# Minibinder design review: the HigA antidote protein

The target is a bacterial addiction module antidote protein of the HigA family.

Target sequence: MRPIAIHPGEILKEEFMVPLSITAYALAKHTGMQQTAIGEIIKGKRGITADTAIRLGLFFDMSAEFWMNVQARYNLDELADAYAKNKKPVVTPYARIAPAAA

Starting binder sequence: MTKEEMIKELDKIEEEEKPKNIKTQIAFRVYKKLFEASPMSDEELTKFFKPVVPDLMEMLARE

A model of the two together, with the target as the first chain:
């Protein structure tokens, strides 16, 4: 299977929770998130919001930006795959419509 | 930059800085995986590379 968009929930589970032996219950307890929300995130059914990124950053002592960067990469990669297989959006660049009066 | 050059740059930084904290070590591994997996062009990934390096350097500084 070739690489595809990597969901931030997979990163959370496989790179943090599993190696550090952190359960969804413990993570929920210490971040104040609901365990069901964490479950949906690690299953790839829910993305990471800014609030979630801040909470995870505080818990793991790393930047909220790390989590937002992972989410942003996923969002763009997921759509790039879909657009390559399907009709791309038709967008006119600003430069093509900019005034030429300079 | 090409994708390969971006990954090599991250490897070089990691080798030179030798991160001690497990979270920093994970961050290097994760970012490299994201660059490897992405179907985006080198030009588009260069835009992603710009915020990635400062994020890693901040983590290193907190060690």
């Amino acid at each position: 299977m070739r690489p595809i968009a990597i969901h931030p929930g997979e990163i959370l589970k496989e790179e943090f929770m599993v190696p550090l032996s952190i359960t969804a219950y413990a993570l929920a307890k210490h971040t104040g998130m609901q365990q069901t929300a964490i479950g949906e995130i690690i299953k790839g059914k829910r993305g990471i919001t800014a609030d979630t990124a801040i909470r995870l950053g505080l818990f793991f002592d790393m930047s909220a930006e790390f989590w937002m960067n992972v989410q942003a990469r996923y969002n763009l990669d997921e759509l790039a795959d879909a657009y390559a297989k399907n009709k791309k959006p038709v967008v006119t660049p600003y430069a093509r419509i900019a005034p030429a009066a300079a | 930059m090409t994708k390969e050059e971006m990954i090599k740059e991250l490897d070089k930084i990691e080798e030179e800085e030798k991160p001690k904290n497990i979270k920093t070590q994970i961050a290097f591994r994760v970012y490299k995986k994201l660059f490897e997996a992405s179907p985006m062009s080198d030009e588009e990934l260069t835009k992603f590379f710009k915020p990635v390096v400062p994020d890693l350097m901040e983590m290193l500084a907190r060690e």

All structures here were modelled, and every effect on binding is a computed judgement of the modelled interface, not a measurement.

## The binder's second helix and adjoining loop

Round 1 combined Ile26→His and Ser38→Asn. The binder's Ile26 had rested against target Glu15 and Phe16, while Ser38 hydrogen-bonded to target Asp77. The pair was predicted to be severely damaging and was dropped. No reliable binding pose emerged. A polar histidine may suit Phe16 poorly, but the two substitutions cannot be separated.

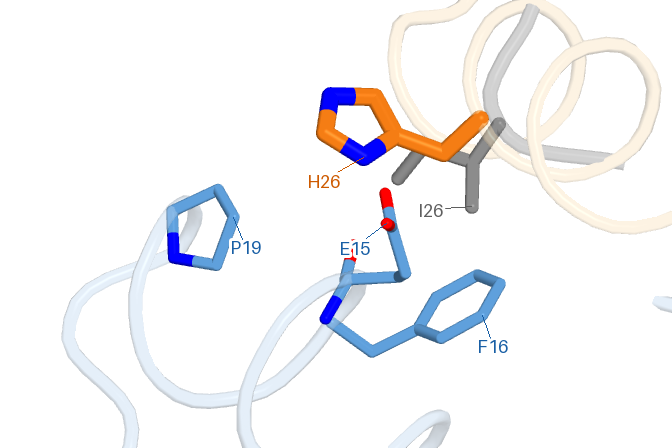
Ile26→His near target Glu15, Phe16 and Pro19, with the old side chain gray, the new one orange and target residues blue. Dashes in these pictures mark polar contacts in a single prediction; some don't hold up in repeat predictions, and the text doesn't count them.

Round 2 tried Lys23→Pro, replacing a lysine that touched target Met62 and formed a salt bridge with target Asp61. The design was predicted to bind better and became the best design so far. Proline gave up the salt bridge and settled against target Phe60 and Met62, while binder Asp55 and Arg62 also gained contacts. A compact, rigid, nonpolar ring probably suits this hydrophobic patch better than a flexible, charged chain.

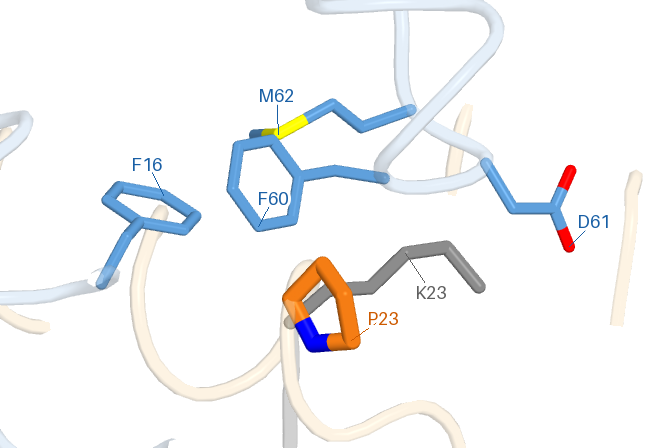
Lys23→Pro beside target Phe16, Phe60, Asp61 and Met62.

## The binder's third helix and the target's Phe60 region

Round 3 made Ala61→Lys in the third helix, where the alanine had no lasting contact with the target. The predicted effect was neutral, and alanine stayed. Lysine found no partner either, suggesting that this position lies outside the interface.

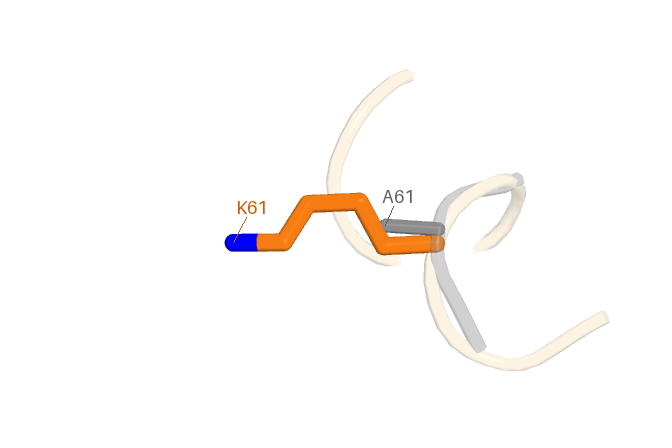
Ala61→Lys, with no target residue near enough to be drawn.

Round 4 paired Ala61→Lys with Arg62→Lys. The binder's Arg62 had touched target Met62 and hydrogen-bonded to its backbone. The ranking hardly moved, and neither substitution was kept. Neither lysine engaged the target consistently, so the arginine's contacts appeared dispensable.

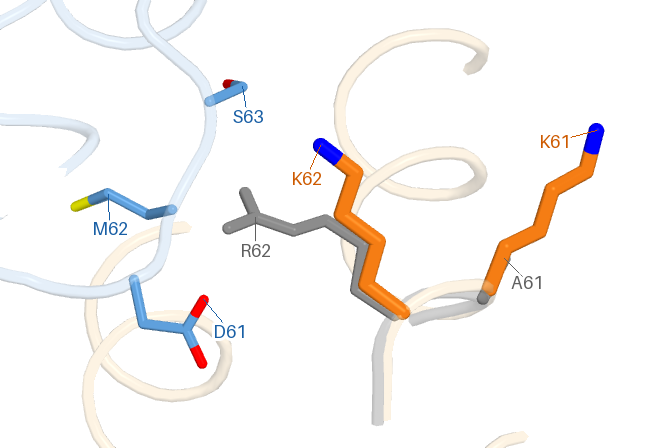
Arg62→Lys and Ala61→Lys, shown with target Asp61, Met62 and Ser63.

Round 5 introduced Pro23→Met and Phe48→Trp. Pro23 had lain against target Phe60 and Met62, and Phe48 against target Asn69 and Arg73. This design ranked lower than the best design so far and was set aside. Methionine reached target Phe16, Leu20 and Phe60 but left Met62, and tryptophan kept the phenylalanine's partners. The cost could have come from losing proline's rigidity or from accommodating a larger ring at position 48.

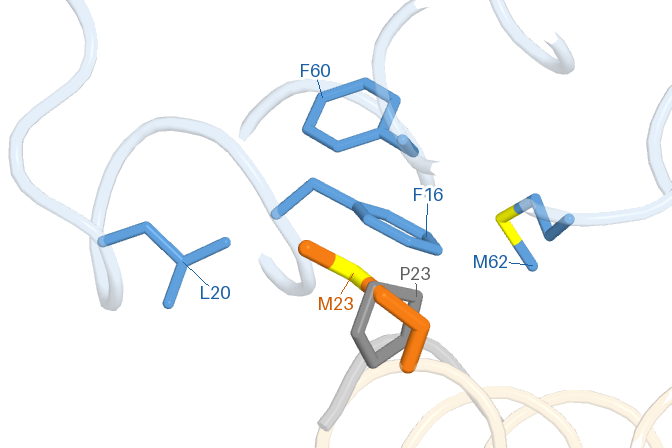
Pro23→Met among target Phe16, Leu20, Phe60 and Met62.

## Around target Ile6, Glu15 and Arg73

Round 6 brought together Ala37→Val and Pro51→Ala. Ala37 had contacted target Ile6, whereas Pro51 only grazed target Asn69. The combination was expected to help, and both were carried forward. Each new residue kept the same partner, so the contacts do not explain the gain. Valine may have covered Ile6 more fully, or removing a proline may have steadied the third helix.

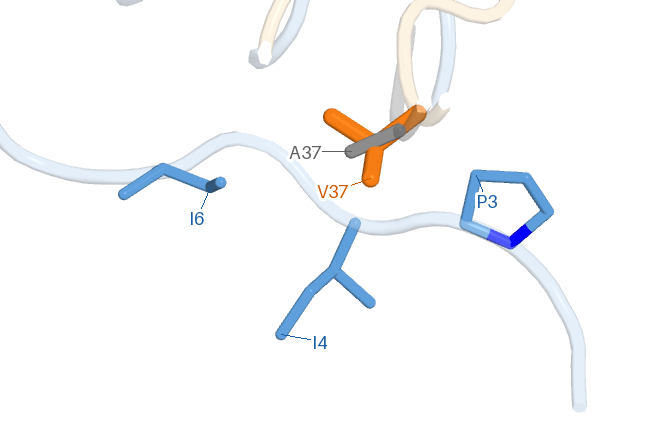
Ala37→Val next to target Pro3, Ile4 and Ile6.

Round 7 tested Arg29→Lys at a second-helix position salt-bridged to target Glu15. It was predicted to be tolerated, without any gain, so arginine remained. Lysine preserved the bridge and also leaned against the glutamate, suggesting that either positive side chain can serve.

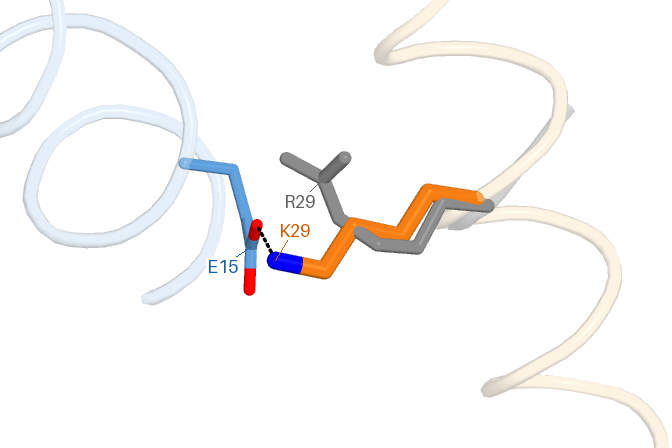
Arg29→Lys facing target Glu15.

In round 8, Pro39→Asn replaced a loop proline that touched target Asp77. Predicted binding was essentially unchanged, and proline was retained. Asparagine contacted target Ile4 instead, and binder Met40 gained contact with target Arg73. Binder Ser38 lost its hydrogen bond to Asp77, and Phe48 its contact with target Asn69. The loop seemed able to trade contacts at little net cost.

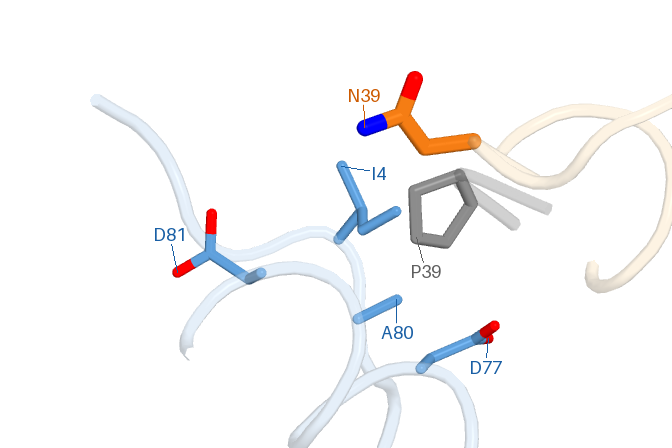
Pro39→Asn with target Ile4, Asp77, Ala80 and Asp81.

Round 9 combined the reversion Val37→Ala with Met40→Glu. Val37 had sat against target Ile6, and Met40 only brushed target Arg73, Asp77 and Ala80. The predicted effect was positive, making this the best design so far. Ala37 still touched Ile6, while Glu40 formed a salt bridge with Arg73 and contacted Ala80, despite lying near the like-charged Asp77. The new charge pair is a plausible cause, although it was not tested apart from the reversion.

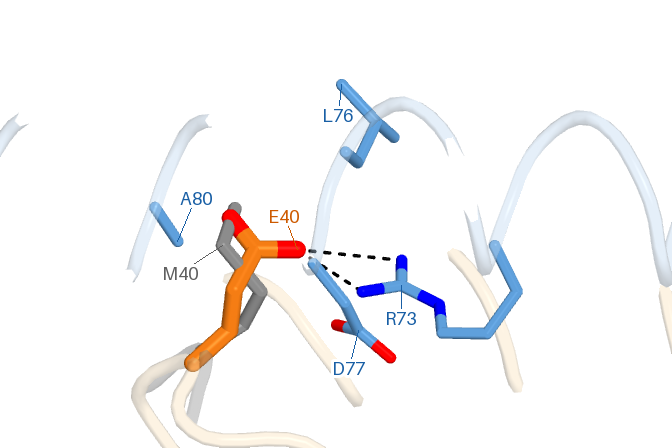
Met40→Glu beside target Arg73, Leu76, Asp77 and Ala80.

Round 10 tried Ala37→Phe and Ala51→Val, replacing alanines that touched target Ile6 and skimmed target Asn69, respectively. The design ranked about level and was not adopted. Phe37 spread across target Met1, Ile4 and Ile6, with a backbone hydrogen bond to Ile4, while Val51 remained marginal. Extra contact with the target's N-terminal tail may be worth little if that tail is flexible.

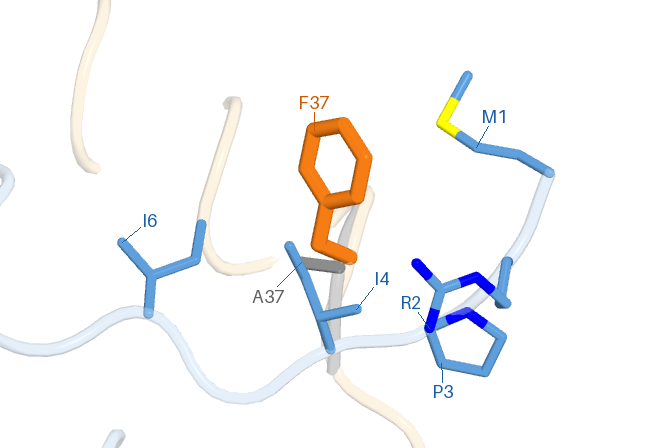
Ala37→Phe along target Met1, Arg2, Pro3, Ile4 and Ile6.

Round 11 made Lys33→Arg and Ala37→Ser. Lys33 had formed a salt bridge with target Glu15, and Ala37 had met target Ile6. The pair was expected neither to help nor to hurt, and was left out. Arg33 bridged to target Glu10, Glu14 and Glu15, Ser37 hydrogen-bonded to the backbone of target Ile4, and both touched Ile6. These added polar contacts may have done little more than replace interactions with water.

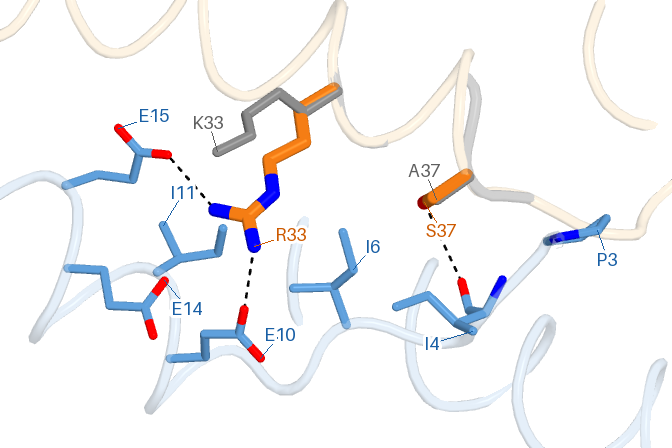
Lys33→Arg and Ala37→Ser near target Ile4, Ile6, Glu10, Glu14 and Glu15.

## Around target Phe66 and the flanking contacts

Round 12 combined Ala27→Ile and Tyr31→His in the second helix. Both original residues lay against target Phe66, and Tyr31 also touched and hydrogen-bonded to target Asn69. The design was predicted to bind much worse and was discarded. Ile27 reached target Met62 as well as Phe66, but His31 lost Asn69. Binder Pro23 came away from Met62, and Leu34 from target Val70 and Arg73. Extra bulk at 27, the loss of the tyrosine, or both may have unseated the helix.

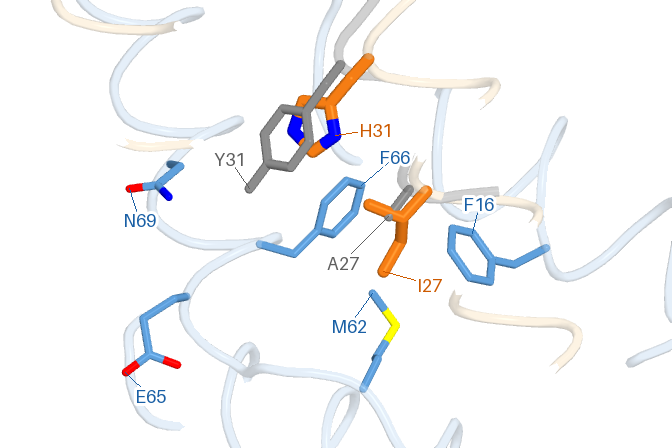
Ala27→Ile and Tyr31→His with target Phe16, Met62, Glu65, Phe66 and Asn69.

Round 13 returned to Arg29→Lys, now with Glu40 present and the arginine still paired with target Glu15. Again the predicted effect was negligible, and arginine stayed. Lysine held the same salt bridge, consistent with charge mattering more than shape here.

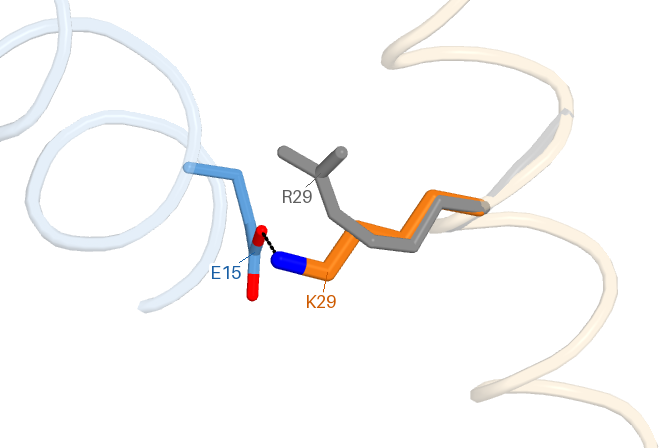
Arg29→Lys alongside target Glu15.

Round 14 joined Ala27→Lys to Glu40→Met. Ala27 had contacted target Phe66, while Glu40 bridged to target Arg73 and lay near Asp77 and Ala80. The pair ranked far lower and was rejected. Lys27 touched target Met62 and Phe66 and hydrogen-bonded to Ser63, but binder Pro23 again lost Met62. Met40 touched target Leu76 and Ala80, with no salt bridge. Crowding a charged chain against Phe66 and giving up the Arg73 pairing could each have contributed.

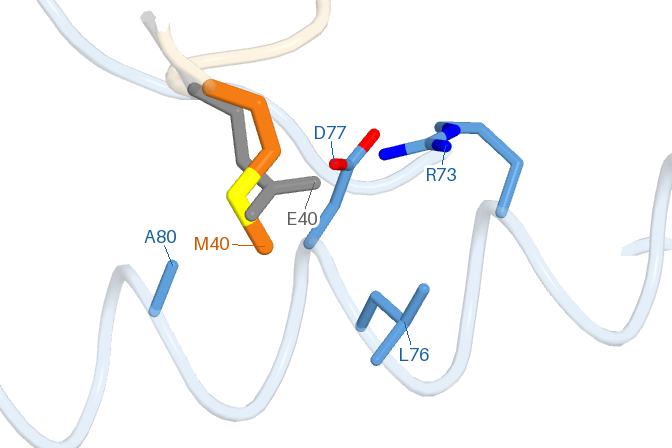
Glu40→Met near target Arg73, Leu76, Asp77 and Ala80.

Round 15 tested Arg62→Lys alone; in this design the binder's arginine formed a salt bridge with target Asp61. The substitution was predicted to make no real difference and was not kept. Lysine made no persistent target contact, implying that this bridge near the binder's end contributed little.

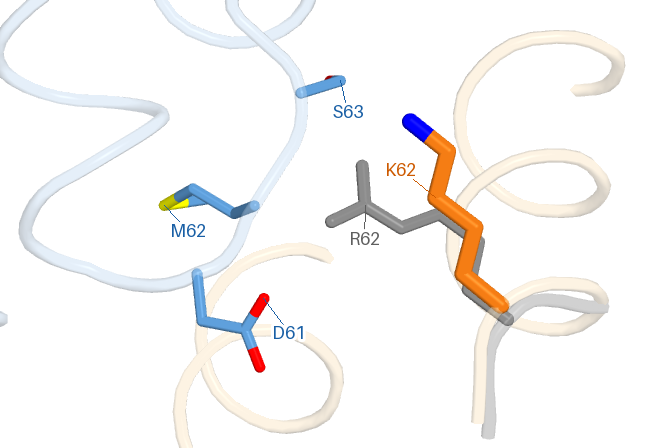
Arg62→Lys opposite target Asp61, Met62 and Ser63.

Round 16 introduced Ile26→Phe and Ala27→Gly. Ile26 had contacted target Glu15 and Phe16, and Ala27 target Phe66. The predicted effect was negative, so both original residues remained. Phe26 shifted to target Phe16 and Leu20, Gly27 only grazed target Met62 and Phe66, and binder Lys33 lost its salt bridge to Glu15. Glycine may have left a gap and loosened the helix, or the larger ring may have disturbed the fit.

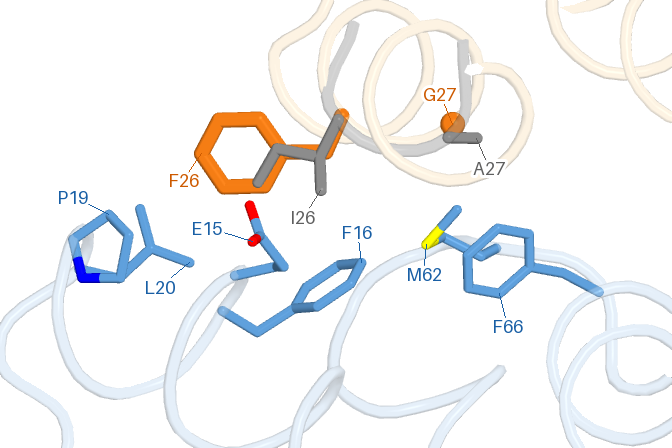
Ile26→Phe and Ala27→Gly with target Glu15, Phe16, Leu20, Met62 and Phe66.

Round 17 combined Pro39→Ala and Phe48→Leu. Pro39 had touched target Pro3 and Asp77, and Phe48 target Asn69 and Arg73. These substitutions were expected to hurt badly, and neither was adopted. Ala39 kept only a glancing contact with Asp77, and Leu48 touched Arg73 alone. Because asparagine had been tolerated at 39, losing the aromatic ring is the likelier cause, though this was not isolated.

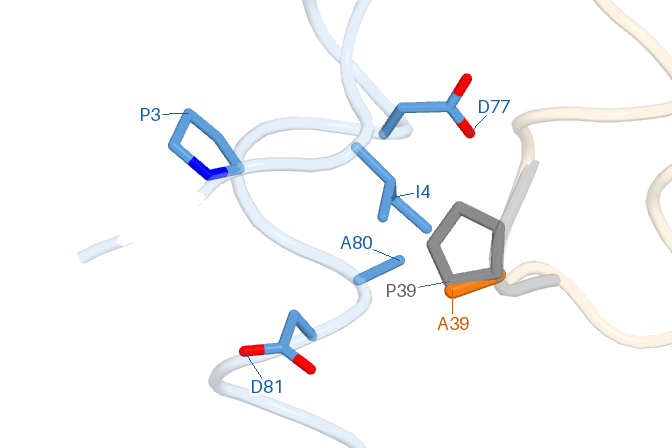
Pro39→Ala with target Pro3, Ile4, Asp77, Ala80 and Asp81.

## What the target wants from a binder

The best design overall came from round 9 and differed from the start by Lys23→Pro, Met40→Glu and Pro51→Ala. It was predicted to bind far better than the starting design, with a confidently modelled interface.

Final binder sequence: MTKEEMIKELDKIEEEEKPKNIPTQIAFRVYKKLFEASPESDEELTKFFKAVVPDLMEMLARE

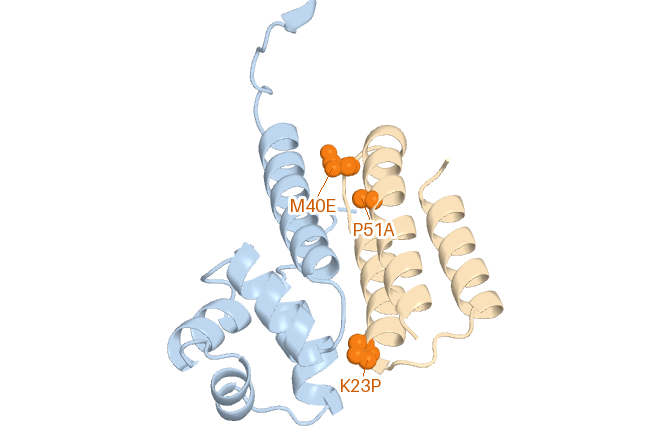
The final complex, with the target pale blue, the binder pale orange and side chains that differ from the start as orange spheres.

The predictions favor a closely fitted, largely nonpolar second helix. They support proline at binder position 23 against target Phe60 and Met62, the only gain traced to a single substitution. They also favor keeping Ile26 against target Phe16, a small Ala27 against Phe66, and Tyr31 against Phe66 and Asn69, along with Phe48 over Asn69 and Arg73. Binder Val30, Leu34 and Met59 completed this hydrophobic surface but were never varied.

Around that core, the predictions favor glutamate at 40 facing target Arg73 and alanine in place of proline at 51, each of which arrived as part of a pair. Arginine or lysine served at binder positions 29 and 33 opposite target Glu15. Positions 37, 61 and 62 were permissive, and extra contacts with the target's N-terminal tail or the acidic patch around Glu14 brought no predicted gain.

The substitutions to avoid are those that change the size or polarity of the core. Every design that altered binder position 26, 27, 31 or 48 ranked lower, although each carried a second substitution, so the blame on any one position remains an inference.